The target is an isochorismatase from Rhodobacterales: MTEPLNRAWLAAQIARMIEDDDEVGPDESLVLFGLDSIRVMEFASLLKTQGIAVTFEELIRQPTPNAWWSLIETRRPRAA

The starting binder is a nanobody: EVQLVESGGGLVQPGRSLTLSCAASGFAFRDYEMGWYRQAPGKQRELVAAVEGSRTFYADSVKGRFTISRDNAKNSIYLQMNSLRPEDTALYYCAALNFRLNVTYWGQGTQVTVSS

The site is mostly helical. The target's I38 and M41 offer a nonpolar surface among the polar D36, S37, R39, E42 and S45, while its V31, L35, F56 and I60 supply more nonpolar side chains. The nanobody meets the first group mainly with its CDR2 loop and the second with CDR3. Numbering runs sequentially along each chain, without an antibody scheme.

All structures and binding effects here are computed, and none has been tested in the lab. Each candidate is compared with the parent sequence, the best design up to that point.

The first candidate changes E to L at position 33 in CDR1 and L to W at position 97 in CDR3, and predicted affinity rises. Position 33 keeps its contact with target S37 and adds I38 and M41, while position 97 reaches M41 as well as F56. Binder F99 shifts from target V31 and L35 toward F56. Better nonpolar coverage may explain the gain, though either mutation could be responsible. Both carry forward.

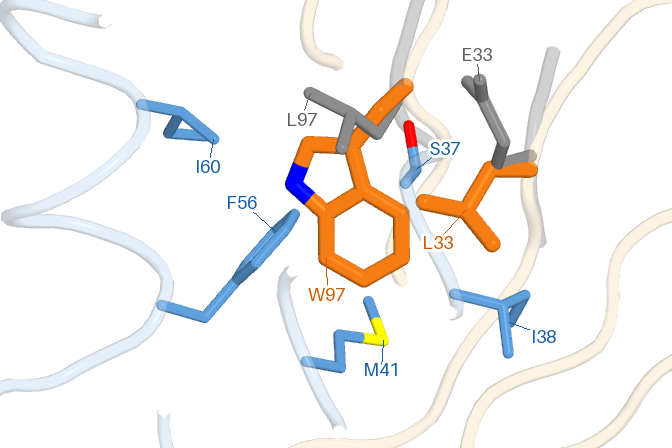
E to L at position 33 and L to W at position 97, with old side chains gray, new ones orange, and target S37, I38, M41, F56 and I60 blue. These views use one predicted model apiece and draw its polar contacts as dashes; the text follows the consensus of the predictions, so the two can differ.

Changing V to W at position 51 in CDR2 is computed to be unfavorable. The valine only grazes target I38, and the tryptophan finds no lasting contact, so its bulk may instead disturb the loop.

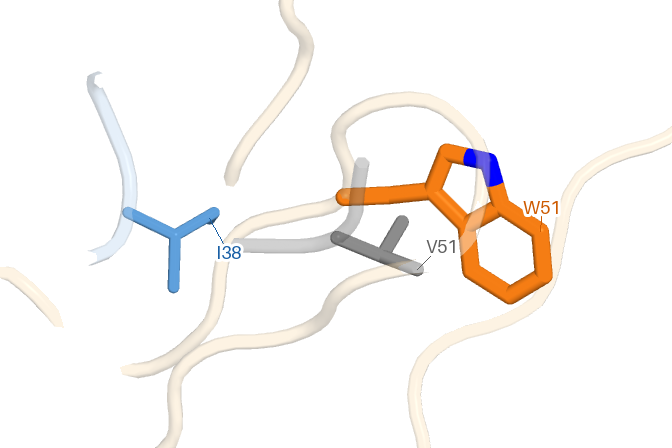
V to W at position 51, beside target I38.

With A to S at position 50 and R to N at position 55, predicted affinity falls sharply. In the parent sequence, A50 rests against target M41, and R55 forms salt bridges with target D36 and E42. The candidate cannot be placed reliably on the target. A polar hydroxyl beside methionine is one possible cost, but the two effects cannot be separated.

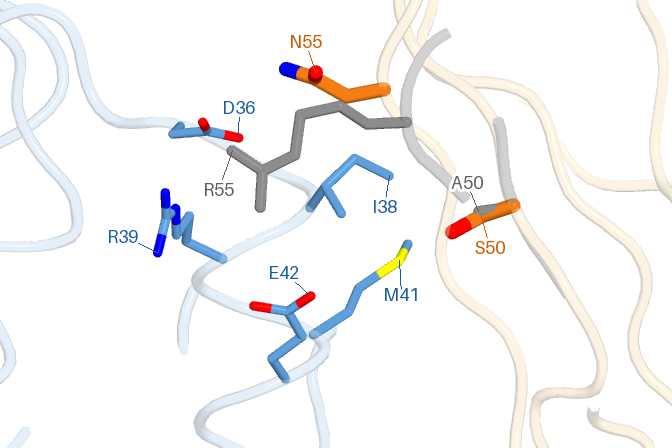
A to S at position 50 and R to N at position 55, near target D36, I38, M41 and E42.

Pairing L to M at position 33 with F to R at position 57 is computed to be strongly unfavorable. The binder's F57 ring lies across target I38, M41, E42 and S45, and a flexible, charged arginine probably replaces that flat surface poorly. The new binding geometry is uncertain.

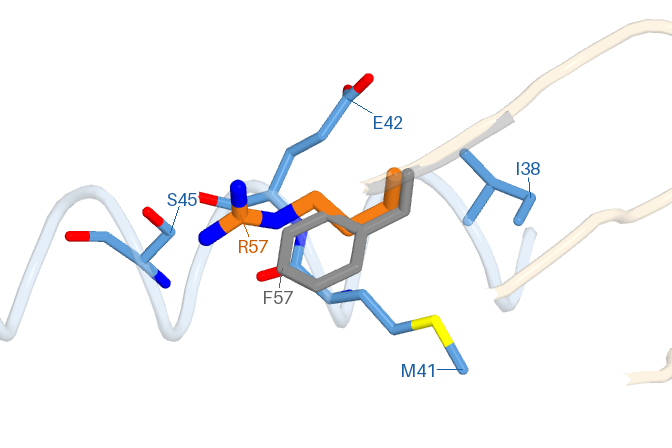
F to R at position 57, overlaid on the parent pose by target I38, M41, E42 and S45.

Next come A to Y at position 50 and E to T at position 52, and predicted affinity falls steeply. The original residues touch target M41 and I38, respectively. No dependable arrangement emerges for the candidate, though tyrosine could well crowd a space that fits alanine.

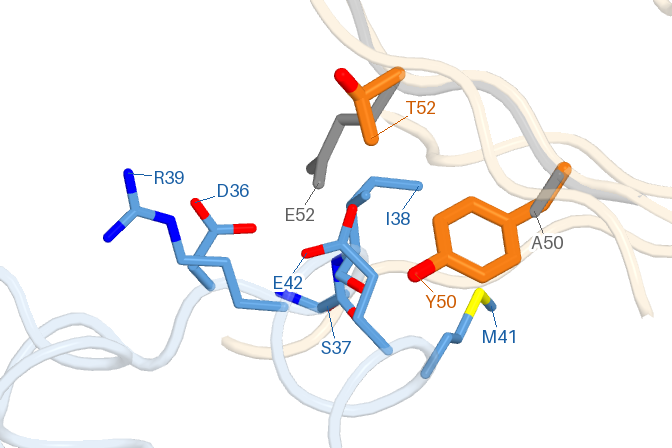
A to Y at position 50 and E to T at position 52, overlaid on the parent pose near target D36, I38 and M41.

On its own, E to L at position 52 is computed to be highly unfavorable. Binder E52 touches target I38 but sits near the similarly charged D36, so leucine looks attractive on paper. Yet the modeled complex becomes unreliable, and the old contacts do not explain why.

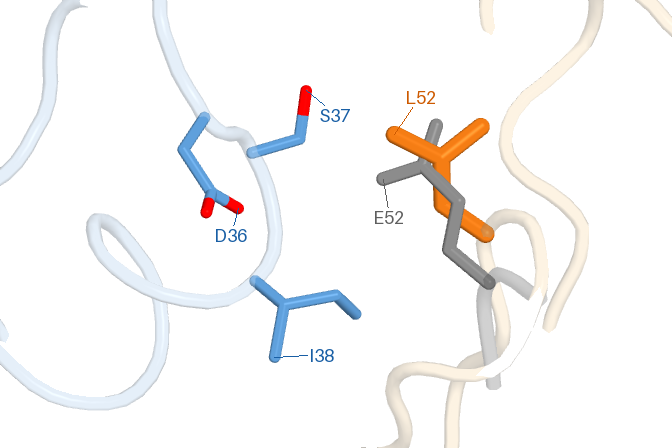
E to L at position 52, with target D36, S37 and I38.

A candidate carrying F to K at position 57 and F to L at position 99 shows a large fall in predicted affinity. It gives up one ring against the target's I38 and M41 and another against its S37, F56 and I60. Either loss could matter, and the new contacts are uncertain.

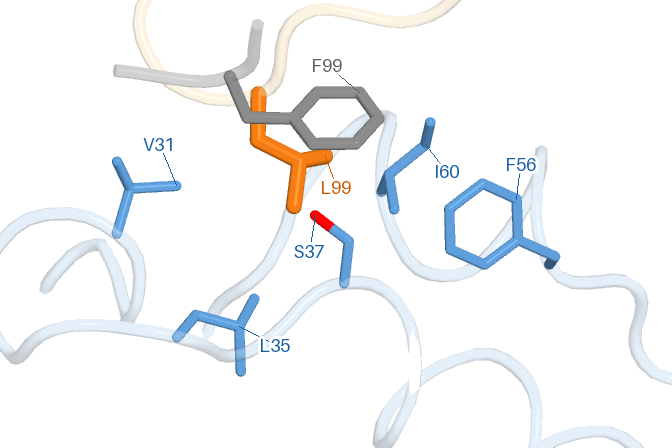
F to L at position 99, among target V31, L35, S37, F56 and I60.

Combining F to L at position 57 with R to Y at position 100 is computed to be unfavorable. Binder R100 only brushes target V31, so the loss of F57's broad contact is the likelier cause. Without a trustworthy pose, that remains a guess.

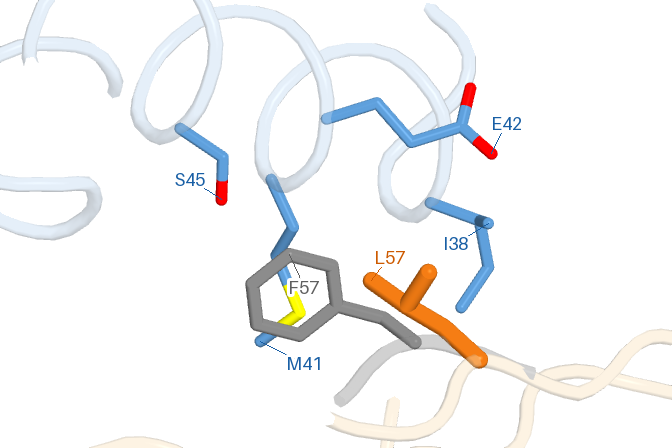
F to L at position 57, facing target I38, M41, E42 and S45.

With R to G at position 55 and F to I at position 99, predicted affinity rises greatly. Glycine gives up the salt bridges to target D36 and E42 and most contact with I38, but also removes a positive charge near target R39. The branched I99 trades target S37 and F56 for the nonpolar V31 and L35, keeping I60. Less repulsion, a closer fit or both could be at work, and both mutations join the parent sequence.

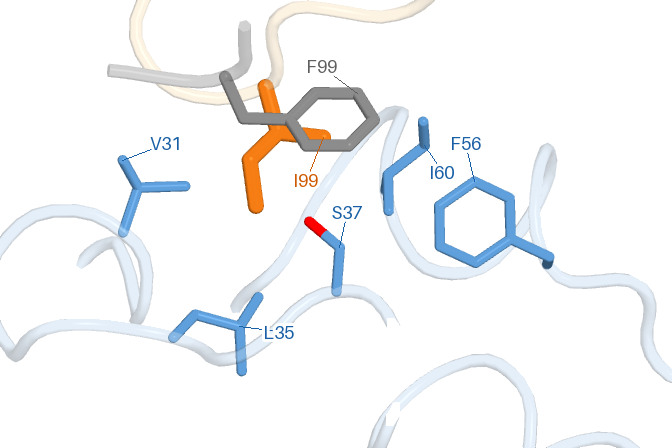
F to I at position 99, among target V31, L35, S37, F56 and I60.

Changing E to L at position 52 and W to F at position 97 makes predicted affinity fall sharply. The parent's W97 now touches target M41, F56 and I60, but where phenylalanine would sit is unclear. Leucine at 52 was already costly alone, so the smaller ring need not be at fault.

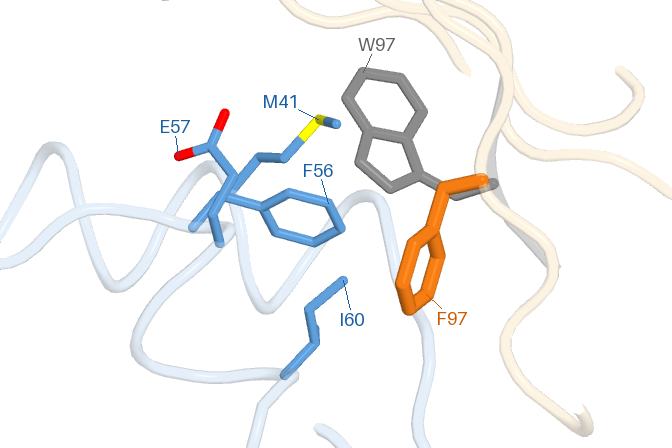
W to F at position 97, overlaid on the parent pose by target M41, F56, E57 and I60.

The single mutation G to Y at position 55 is computed to be strongly unfavorable. Both residues hardly reach target I38, so contacts offer little explanation. Glycine allows backbone angles that other residues resist, and CDR2 may benefit from that freedom.

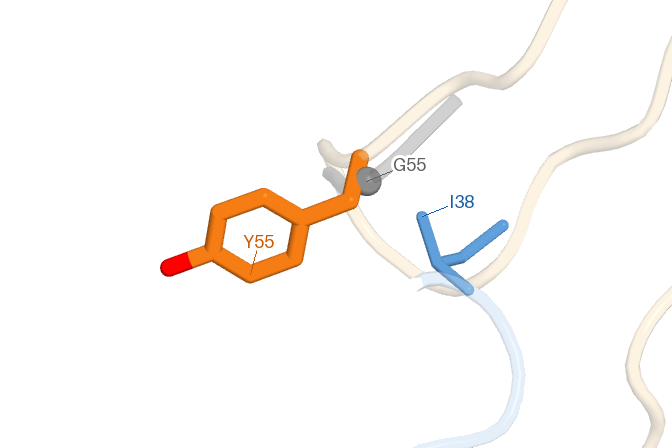
G to Y at position 55, beside target I38.

When G to R at position 55 accompanies F to R at position 57, predicted affinity falls a long way. The candidate has no reliable pose. It removes the ring covering target I38 and M41 and may return positive charge to the neighborhood of target R39.

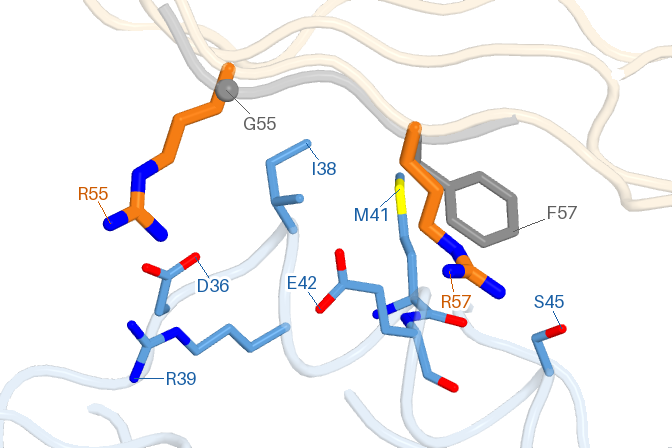
G to R at position 55 and F to R at position 57, overlaid on the parent pose near target D36, I38, R39, M41 and E42.

The pair T to Y at position 56 and F to P at position 57 is computed to be very unfavorable. Binder T56 only skims target I38 and E42. Proline both removes the neighboring aromatic ring and constrains the backbone, a plausible cause, although the resulting complex is too uncertain to tell.

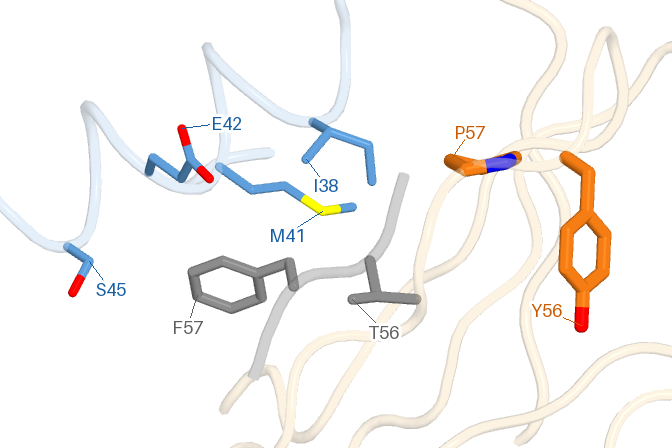
T to Y at position 56 and F to P at position 57, overlaid on the parent pose by target I38, M41, E42 and S45.

With L to M at position 33 and E to S at position 52, predicted affinity falls. Methionine keeps target M41 and exchanges F56 for S37 and I38. Serine keeps target I38 and removes the like charge near D36. These contacts look reasonable and leave the decline unexplained.

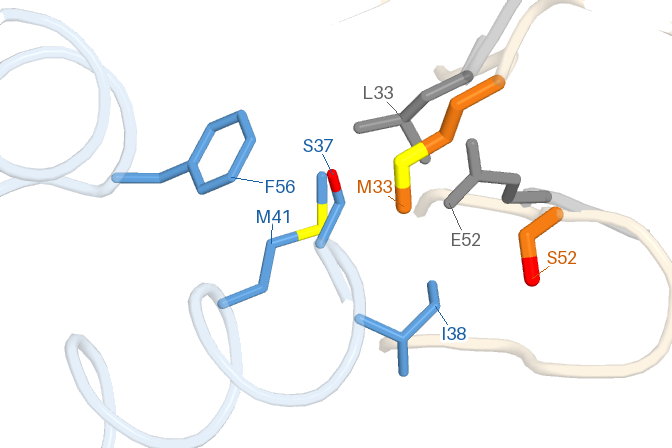
L to M at position 33 and E to S at position 52, with target S37, I38, M41 and F56.

Another candidate joins L to M at position 33 with T to M at position 56, and is computed to be unfavorable. M33 adds target S37 and I38 to leucine's M41 and F56, while binder position 56 stays peripheral. The wider reach may not repay the cost of holding a flexible methionine still.

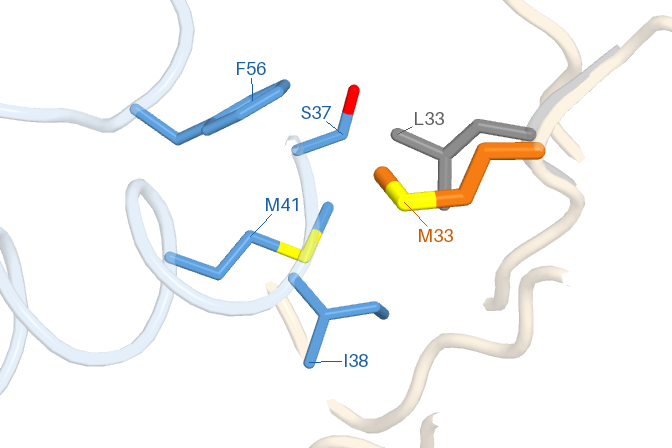
L to M at position 33, against target S37, I38, M41 and F56.

Reverting W to L at position 97 makes predicted affinity rise, and the mutation is kept. Leucine lets go of target M41 but retains F56 and I60, while binder L33 moves from target F56 to I38. The smaller side chain may let its neighbors settle better. This hints that L33 drove the first candidate's gain, although the surrounding sequence has since changed.

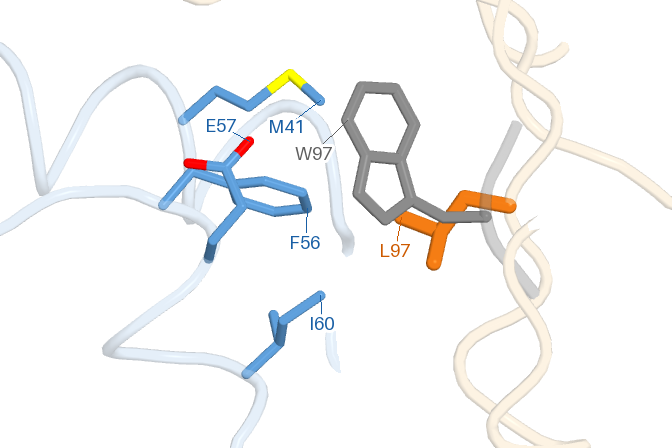
W to L at position 97, with target M41, F56, E57 and I60.

Changing F to Q at position 57 is computed to be strongly unfavorable. The nanobody adopts a different pose, in which glutamine touches target E28 and L32 and hydrogen bonds to the backbone of S29. Because this mutation stands alone, it is the clearest sign that the ring helps hold the binder over target I38 and M41.

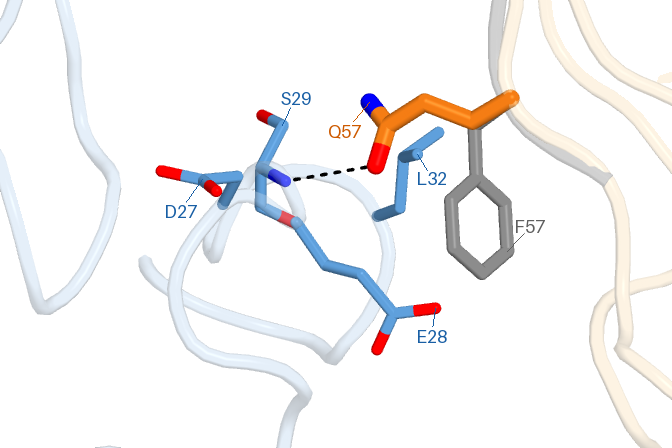
F to Q at position 57, with the parent binder overlaid on the new pose near target D27, E28, S29 and L32.

The best design overall is: EVQLVESGGGLVQPGRSLTLSCAASGFAFRDYLMGWYRQAPGKQRELVAAVEGSGTFYADSVKGRFTISRDNAKNSIYLQMNSLRPEDTALYYCAALNIRLNVTYWGQGTQVTVSS

It differs from the start by E to L at position 33, R to G at position 55 and F to I at position 99. Its predicted affinity is far higher, and its interface is modeled with confidence.

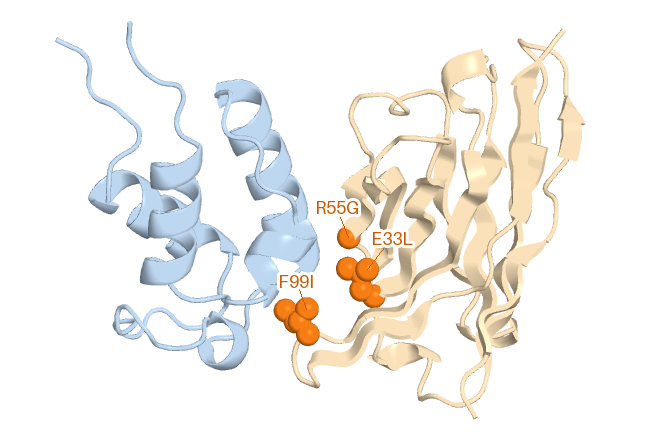
The final complex, with the target pale blue, the binder pale orange and side chains that differ from the start as orange spheres.

For this target, the predictions favor nonpolar side chains of well-matched size. The binder's aromatic F57 and aliphatic L33 cover target I38 and M41, with L47 and the small A50 also against M41. In CDR3, L97 and I99 cover target F56, I60 and L35, and leucine is preferred to tryptophan at 97. Binder R100 touches target V31, and framework Y37 hydrogen bonds to target E57.

The predictions also favor keeping G55 and E52 in CDR2, even though the glycine forms no salt bridge and the glutamate lies near a like charge. They argue against bulky aromatics at binder positions 51 and 55, against leucine at 52 and, less directly, against methionine at 33 or anything larger than alanine at 50. Replacing F57 is especially worth avoiding, since every candidate without it has lower predicted affinity.